The target is holo-[acyl-carrier-protein] synthase.

Target sequence: MIVGIGVDLCDARRIESSMERFTARFLDRIYTPGEQSHAQAAARPALSFAKRFAAKEAVAKAMGTGVRGFFFTDIEVVSGHLGKPHVILHGGAAELLRGLLPEGKTAHIHLSLSDEDPYATAYAVIEAI

Starting binder: SRRFRQLLAKLIELVDSGAPSLDIFDTLMSALDEAESEEDAQAVRQVLIDHIEFTPEQADRVVDQFLQ

Backbone model:
């Protein structure tokens, strides 16, 4: 059963501007330490941050909440096998998703990322199984 | 301050209108930078609870560094 779907388009130049203005405080408010390490190691750090921002936004839209009731650090984008991205939910985001599921169901979050500098996009589908 | 109150009002408007999350985050960060007192921090805390639907504990986590 599909719980929700979300898509987002993020301009990396906006991420870069916020990083310049608010320095590490911006990154710490939105990205986990692991996400920061991964993005900082990328050839285009601002674009890598933008992809993860788009992913978090897409997941939030798929839950139907937007930025309400959890921190963006609660939606963690990690690289899996062969660099394939997936999502781990923590804290308030995990609690909200649990409340959306039918009794006895578990959630699978499907994530796809793409970019064309300076734009990053993400698609998220939340499925109850 | 006057700037702080303007930013707080803008934050409420952005959240209530469903503005892009990045606009909301940038405005929140600006408001926190302009906060100069415990009363300012409490005002931010209340907006997080009332408009962003944070629990008191979540809102405290956002503003605690200002209250230290």
């Amino acid at each position: 059963m599909i719980v929700g779907i979300g898509v987002d388009l993020c301009d990396a130049r906006r991420i870069e501007s916020s990083m310049e203005r608010f320095t590490a405080r911006f990154l710490d408010r939105i990205y986990t330490p692991g996400e920061q390490s991964h993005a900082q190691a990328a050839a285009r750090p601002a674009l890598s941050f933008a992809k993860r921002f788009a992913a978090k936004e897409a997941v939030a839209k798929a839950m139907g909440t937007g930025v309400r009731g959890f921190f963006f650090t609660d939606i963690e984008v990690v690289s899996g096998h062969l660099g394939k991205p997936h999502v781990i939910l923590h804290g308030g985001a995990a609690e909200l998703l649990r409340g959306l599921l039918p009794e006895g169901k578990t959630a699978h979050i499907h994530l796809s990322l793409s970019d064309e500098d300076p734009y990053a996009t993400a698609y998220a589908v939340i499925e109850a199984i | 301050s006057r700037r702080f109150r303007q930013l707080l009002a803008k934050l409420i408007e952005l959240v209530d209108s469903g503005a892009p999350s990045l606009d909301i985050f940038d405005t929140l960060m600006s408001a926190l930078d302009e906060a100069e007192s415990e009363e300012d921090a409490q005002a931010v805390r209340q907006v997080l609870i009332d408009h962003i639907e944070f629990t008191p504990e979540q809102a405290d986590r956002v503003v605690d560094q200002f209250l230290q």

Every structure and binding effect described here is a computer prediction rather than a measurement.

In the starting binder, the first baseline, Ser21 hydrogen-bonds to target Glu57, and Met29 lies against target Phe22, Arg25 and Arg29. If serine 21 to phenylalanine and methionine 29 to glutamate were made, would you predict a stronger or weaker binder? Neither; the mutant is comparable, and the baseline stands. The new ring reaches target Ala60, Gly66 and Val67, while the glutamate forms salt bridges with both arginines. These gains may only offset the loss of serine's side-chain hydrogen bond.

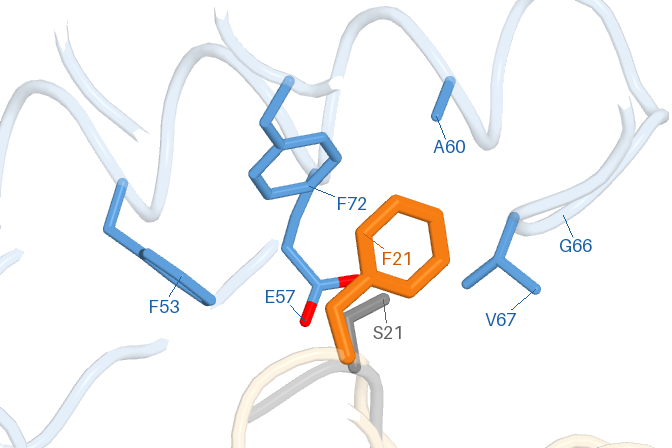
Serine 21 to phenylalanine, with the old side chain in gray, the new in orange, and target residues including Glu57, Val67 and Phe72 in blue. Here and below, any dashes link polar atoms that lie close in one sampled model; the text follows the consensus of the predictions, so the two can differ.

Binder Asp26 pairs with target Arg14 and hydrogen-bonds to Ser18, while binder Arg61 rests on target Phe71. Do aspartate 26 to leucine and arginine 61 to serine improve predicted binding? No, they are roughly neutral and are not kept. Leucine meets target Phe22 and Phe26, and serine hardly reaches Phe71. New nonpolar contact plausibly makes up for what is lost.

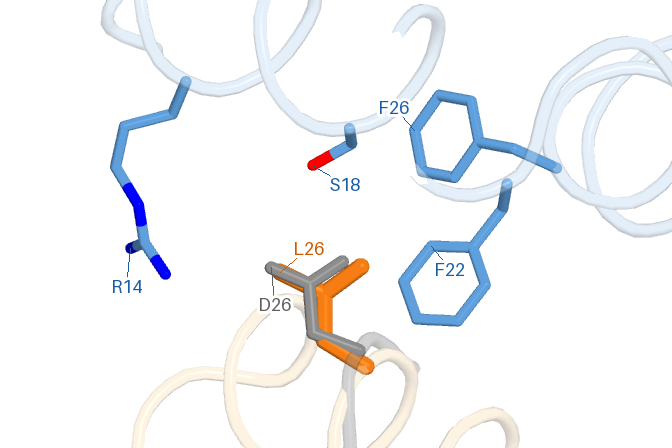
Aspartate 26 to leucine, beside target Arg14, Ser18, Phe22 and Phe26.

Binder Phe25 sits among target Ile30, Phe53, Val67 and Phe72, and binder Gln58 hydrogen-bonds to the backbone of target Gly69. Is the mutant with phenylalanine 25 to leucine and glutamine 58 to phenylalanine expected to keep, gain or lose binding? Likely to lose it. Leucine touches only target Phe26 and Ile30. The new ring lies along the target loop from Gly69 to Phe71, but hydrogen bonds to Arg68 and Gly69 disappear. Either an underfilled pocket or a disturbed loop contact could be responsible.

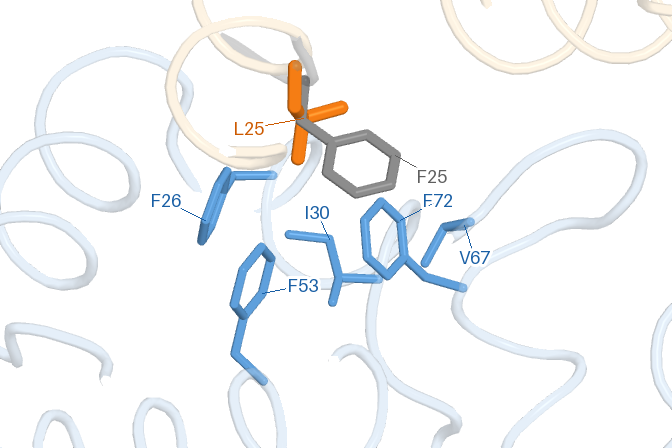
Phenylalanine 25 to leucine, among target Phe26, Ile30, Phe53, Val67 and Phe72.

Binder Asp26 engages target Arg14 and Ser18, whereas Phe66, in the binder's fourth helix, has no steady partner. With aspartate 26 to glutamate and phenylalanine 66 to tryptophan, would you expect stronger or weaker binding? Stronger, and this mutant becomes the baseline. Glutamate preserves both polar interactions, while tryptophan settles against target Phe22 and Arg25, with a backbone hydrogen bond to the latter. The larger ring probably extends the interface, though neither replacement is tested alone.

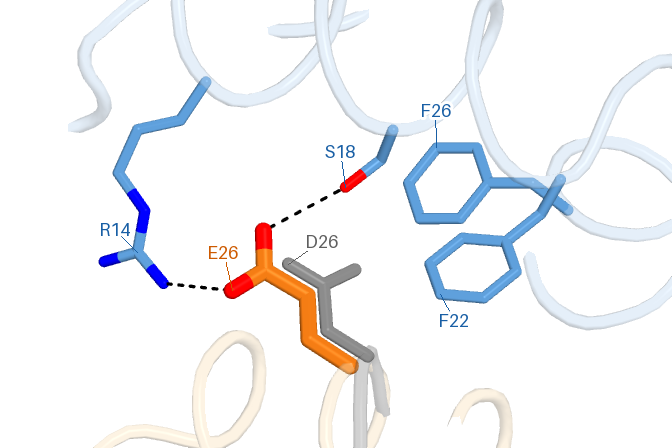
Aspartate 26 to glutamate, with target Arg14, Ser18, Phe22 and Phe26.

Val15, in the binder's first helix, makes a backbone hydrogen bond with target Arg68. Does valine 15 to aspartate improve modelled binding? No, it makes it worse. Aspartate forms a salt bridge with Arg68, but the backbone bond goes, and binder Ser21 and Phe25 lose touch with target Phe72 and Phe53, respectively. The charge pair seems to come at the price of a poorer fit for the second helix.

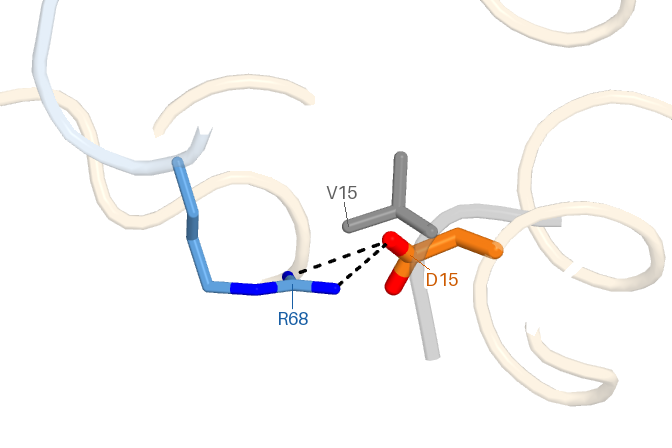
Valine 15 to aspartate, next to target Arg68.

On the binder's second helix, Phe25 occupies its hydrophobic pocket and Met29 touches target Phe22, Phe26 and Arg29. Should we expect phenylalanine 25 to methionine with methionine 29 to arginine to keep, gain or lose binding? Likely to lose a great deal. Methionine retains most of the pocket contacts, but the arginine sits near target Arg25, and binder Trp66 no longer lies against target Phe22 and Arg25. Charge repulsion is a reasonable suspect, perhaps compounded by the missing ring.

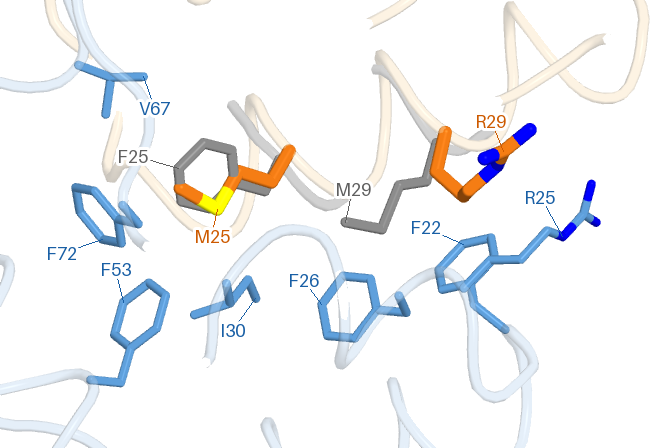
Phenylalanine 25 to methionine and methionine 29 to arginine, with target residues including Phe22, Arg25, Ile30 and Phe53.

Binder Glu26 bonds with target Arg14 and Ser18, and binder His51 has a backbone hydrogen bond to target Arg68. If glutamate 26 to leucine and histidine 51 to tyrosine were made, would you predict a stronger or weaker binder? Weaker. Leucine exchanges the polar partners for target Phe22 and Phe26, and tyrosine only grazes Arg68. Since leucine here is tolerated in an earlier pairing, the cost may lie in the tyrosine or in losing both polar anchors together.

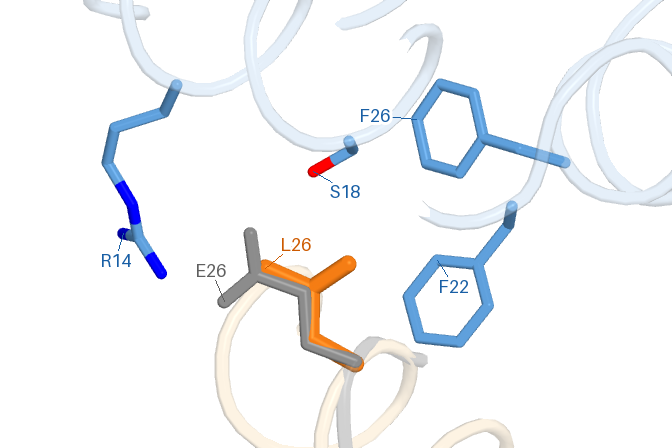
Glutamate 26 to leucine, near target Arg14, Ser18, Phe22 and Phe26.

Binder Phe25 contacts target Ile30, Phe53, Val67 and Phe72, while Glu53, in a binder loop, pairs with target Arg68. Do phenylalanine 25 to tyrosine and glutamate 53 to arginine improve computed binding? No, the effect is roughly neutral, so the baseline stays. Tyrosine lies against target Arg29, Ile30 and Phe72, and the arginine merely brushes target Gly69. This suggests that another aromatic ring can serve in the pocket and that the salt bridge is dispensable.

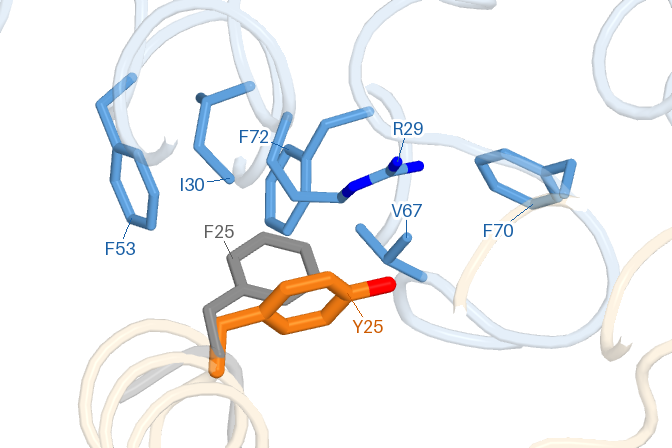
Phenylalanine 25 to tyrosine, with target residues including Arg29, Ile30, Phe53 and Phe72.

Gln58 and Arg61, on the binder's fourth helix, both touch target Phe71, and Arg61 is close to target Arg29. Is the mutant with glutamine 58 to methionine and arginine 61 to glutamate expected to keep, gain or lose binding? Likely to gain, and both replacements enter the baseline. Methionine covers target Phe70 as well as Phe71, and glutamate forms a salt bridge with Arg29. Better hydrophobic contact and relief of repulsion may each contribute.

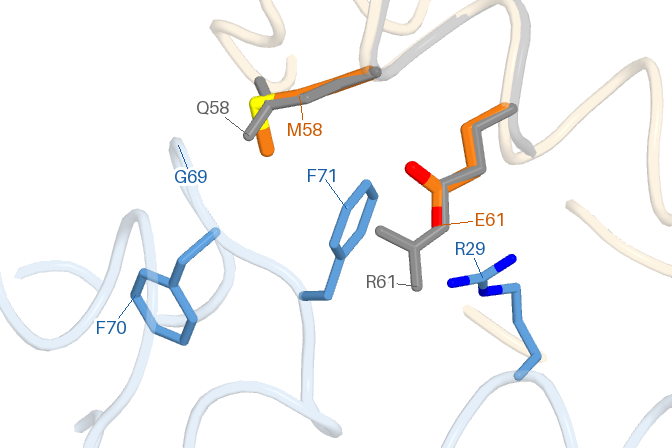
Glutamine 58 to methionine and arginine 61 to glutamate, with target Arg29, Gly69, Phe70 and Phe71.

Binder Leu22 nestles among target Arg14, Ile15, Phe26 and Phe53. Would you predict leucine 22 to isoleucine to give a stronger or weaker binder? Neither; it is comparable, and leucine stays. Isoleucine misses Ile15 but holds the other partners, so the site appears to tolerate different branching in a hydrophobic side chain of the same size.

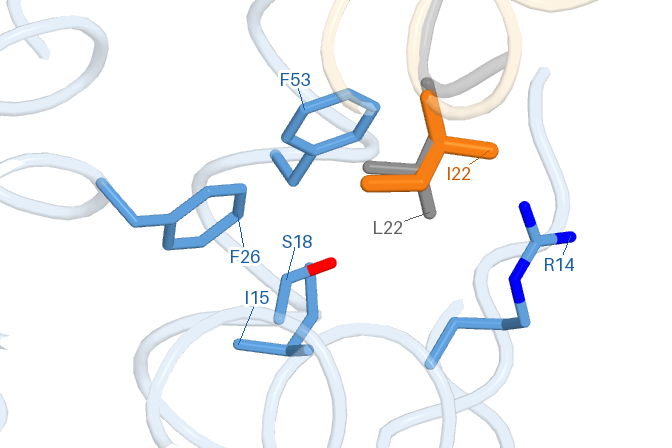
Leucine 22 to isoleucine, among target Arg14, Ile15, Ser18, Phe26 and Phe53.

Binder Glu61 and Gln65 both engage target Arg29, through a salt bridge and a hydrogen bond respectively. Do glutamate 61 to valine and glutamine 65 to isoleucine improve predicted binding? No, they are roughly neutral and are set aside. Both polar links vanish, though valine still touches target Phe71. Avoiding positive charge at position 61 may therefore matter more than making a salt bridge.

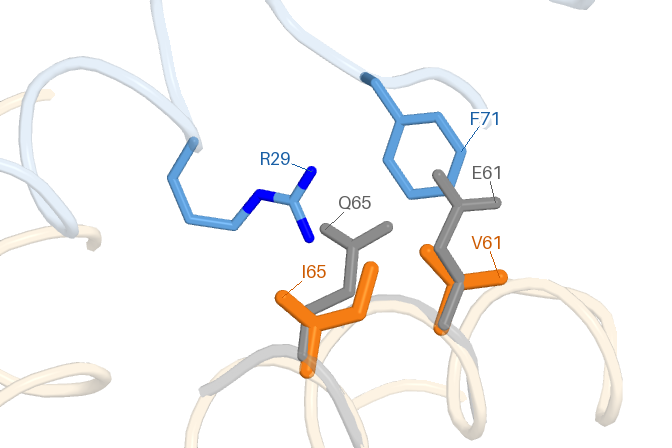
Glutamate 61 to valine and glutamine 65 to isoleucine, near target Arg29 and Phe71.

Binder Ser21 hydrogen-bonds to target Glu57, and binder Met58 lies across target Phe70 and Phe71. Would you expect serine 21 to tyrosine with methionine 58 to phenylalanine to keep, gain or lose binding? Likely to lose it, by a wide margin. Tyrosine reaches target Ala60, Gly66 and Val67, and phenylalanine keeps methionine's partners, but binder Val15 loses its bond to target Arg68 and binder Glu61 leaves Phe71. Two bulky rings may crowd the target loop, although the contacts do not fully explain so large a drop.

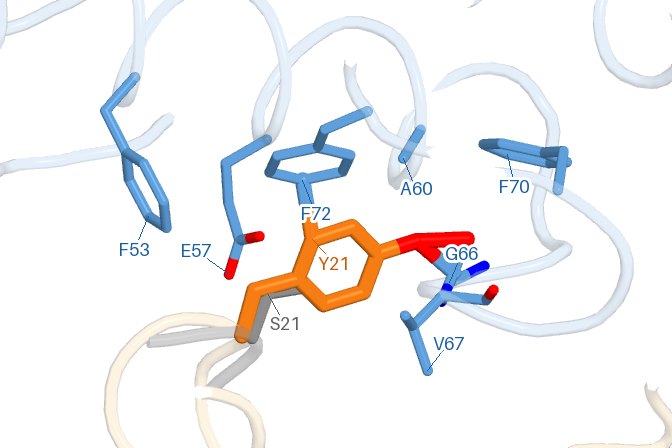
Serine 21 to tyrosine, with target residues including Glu57, Ala60, Gly66 and Val67.

Binder Met29 is surrounded by target Phe22, Phe26, Arg29 and Ile30. If methionine 29 to phenylalanine were made, would you predict stronger or weaker binding? Stronger, and the mutant is the new baseline. The ring meets Phe22, Phe26 and Arg29, and binder Trp66 now reaches the latter two as well. A rigid aromatic side chain probably fits this cluster of rings better than flexible methionine does.

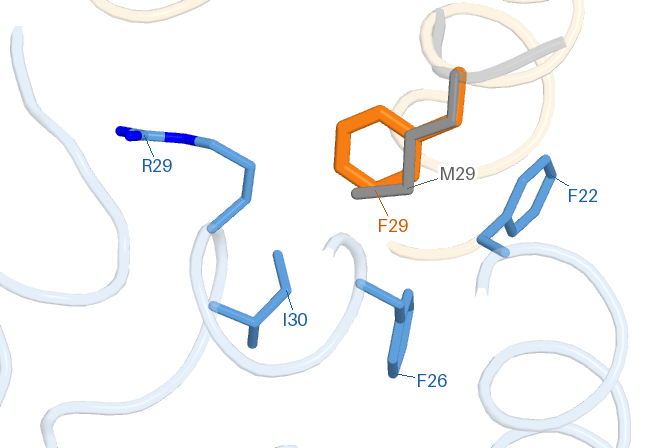
Methionine 29 to phenylalanine, beside target Phe22, Phe26, Arg29 and Ile30.

Binder Ser21 and Ser30 hydrogen-bond to target Glu57 and Arg21, respectively. Do serine 21 to leucine and serine 30 to valine improve modelled binding? No, they make it worse. Leucine contacts target Glu57, Val67 and Phe72, valine leans on target Phe22, and both hydroxyl bonds are gone. Other mutants lose the hydroxyl at position 21 without apparent harm, so leucine's shape or the change at position 30 is the likelier cause.

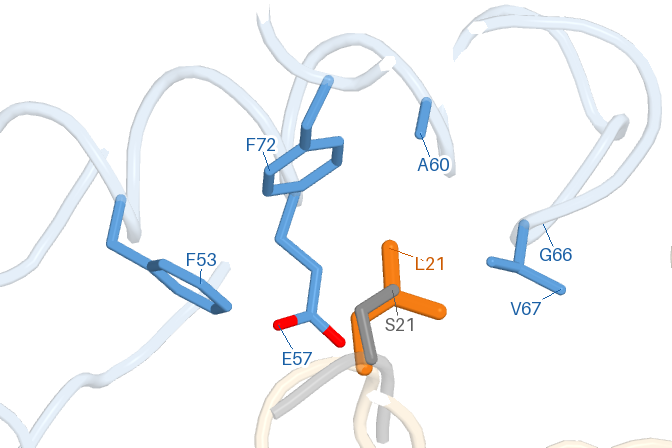
Serine 21 to leucine, with target residues including Phe53, Glu57, Val67 and Phe72.

Binder Ser21 bonds to target Glu57, and binder Gln65 to target Arg29. Is the mutant with serine 21 to alanine and glutamine 65 to glutamate expected to keep, gain or lose binding? Likely to keep it, leaving the baseline unchanged. Alanine retains the backbone bond to Glu57 and fits against target Phe53 and Phe72, while glutamate makes a salt bridge with Arg29. Both look like even exchanges.

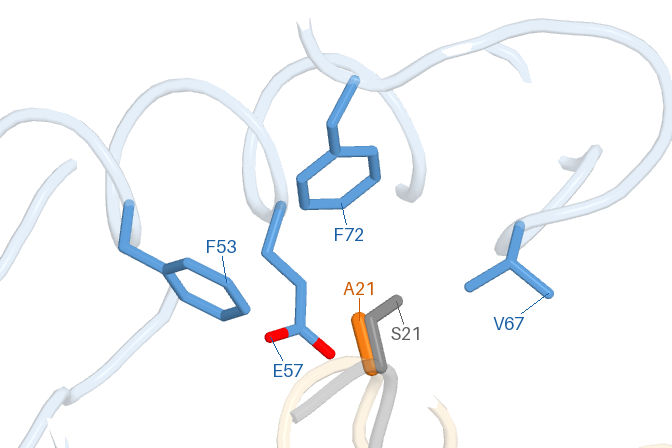
Serine 21 to alanine, near target Phe53, Glu57, Val67 and Phe72.

Phe54, in a binder loop, runs along target Gly69, Phe70 and Phe71. Would you expect phenylalanine 54 to methionine to give a stronger or weaker binder? Neither; it is comparable and is not carried forward. Methionine touches only Phe71, which suggests that hydrophobic contact with that ring is enough here.

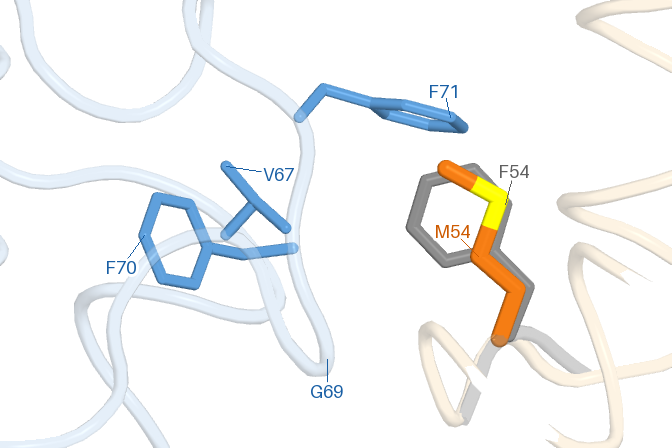
Phenylalanine 54 to methionine, beside target Val67, Gly69, Phe70 and Phe71.

Binder Asp33 pairs with target Arg25, and binder Glu61 with target Arg29 while also touching Phe71. Do aspartate 33 to glutamate and glutamate 61 to alanine improve computed binding? No, they weaken it. The longer acid switches to target Arg21 and Phe22, alanine scarcely reaches either former partner, and binder Trp66 loses target Phe26 and Arg29. Because valine is tolerated at position 61, lost packing or the redirected acid seems a better explanation than the missing bridge to Arg29.

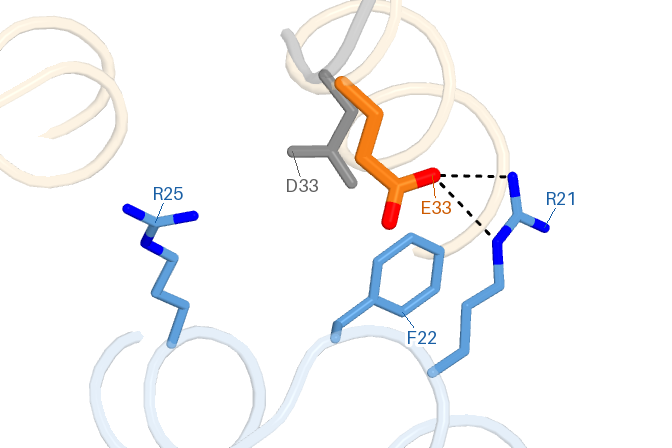
Aspartate 33 to glutamate, with target Arg21, Phe22 and Arg25.

His51, in the binder's third helix, makes a backbone hydrogen bond with target Arg68. Is histidine 51 to asparagine expected to keep, gain or lose binding? Likely to keep it, and histidine remains in the baseline. Asparagine has little contact with Arg68, while binder Phe25 regains target Val67. The hydrogen bond seems either minor or compensated.

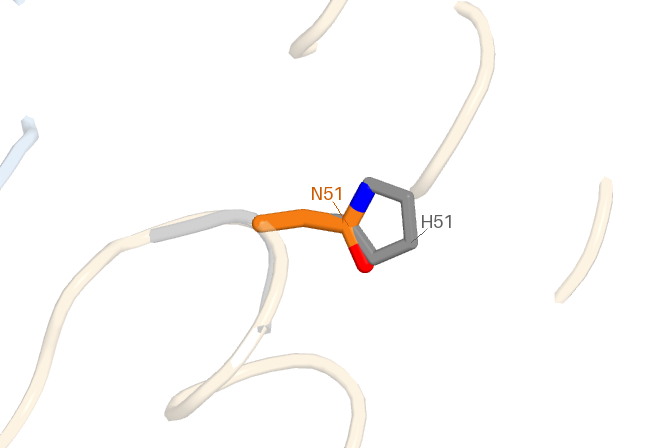
Histidine 51 to asparagine, with no target residue near enough to be drawn.

Binder Ser21 hydrogen-bonds to target Glu57, and binder Glu53 forms a salt bridge with target Arg68. If serine 21 to alanine and glutamate 53 to aspartate were made, would you predict a stronger or weaker binder? Neither; the result is comparable, and the baseline holds. Alanine again keeps the backbone bond, and the shorter acid touches Arg68 without bridging to it, another sign that this charge pair matters little.

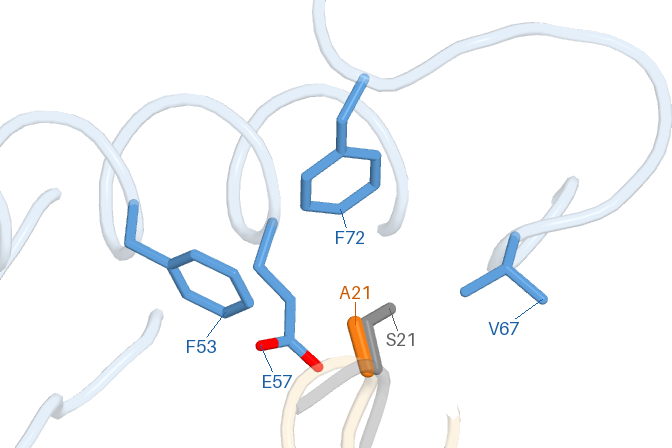
Serine 21 to alanine, among target Phe53, Glu57, Val67 and Phe72.

The best design overall carries aspartate 26 to glutamate, methionine 29 to phenylalanine, glutamine 58 to methionine, arginine 61 to glutamate and phenylalanine 66 to tryptophan. It is predicted to bind far better than the start, with a confidently modelled interface.

Final binder: SRRFRQLLAKLIELVDSGAPSLDIFETLFSALDEAESEEDAQAVRQVLIDHIEFTPEMADEVVDQWLQ

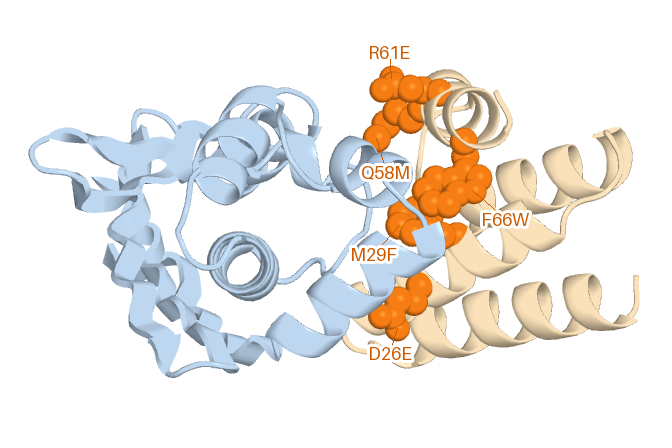
The final complex, with the target in pale blue, the binder in pale orange and the side chains that differ from the start as orange spheres.

The predictions favor a binder whose second and fourth helices cover the target's exposed phenylalanines. Phenylalanine at binder position 29, facing target Phe22 and Phe26, is the one gain traced to a single replacement, and tryptophan at 66 shares that patch. The favored designs also have an aromatic ring at binder position 25, leucine or isoleucine at 22, and hydrophobic side chains at 54 and 58 against target Phe71.

Around this core, the predictions favor acidic or neutral groups facing the target's arginines: binder Asp23 and Glu26 at target Arg14, binder Ser30 at target Arg21, binder Asp33 at target Arg25, and binder Glu61 at target Arg29. Serine or alanine suffices at binder position 21. Mostly on the evidence of paired replacements, they discourage positive charge at binder positions 29 and 61, a nonaromatic residue at 25 and phenylalanine at 58. They also warn against adding a salt bridge, as with aspartate at 15, at the expense of backbone hydrogen bonds and core packing.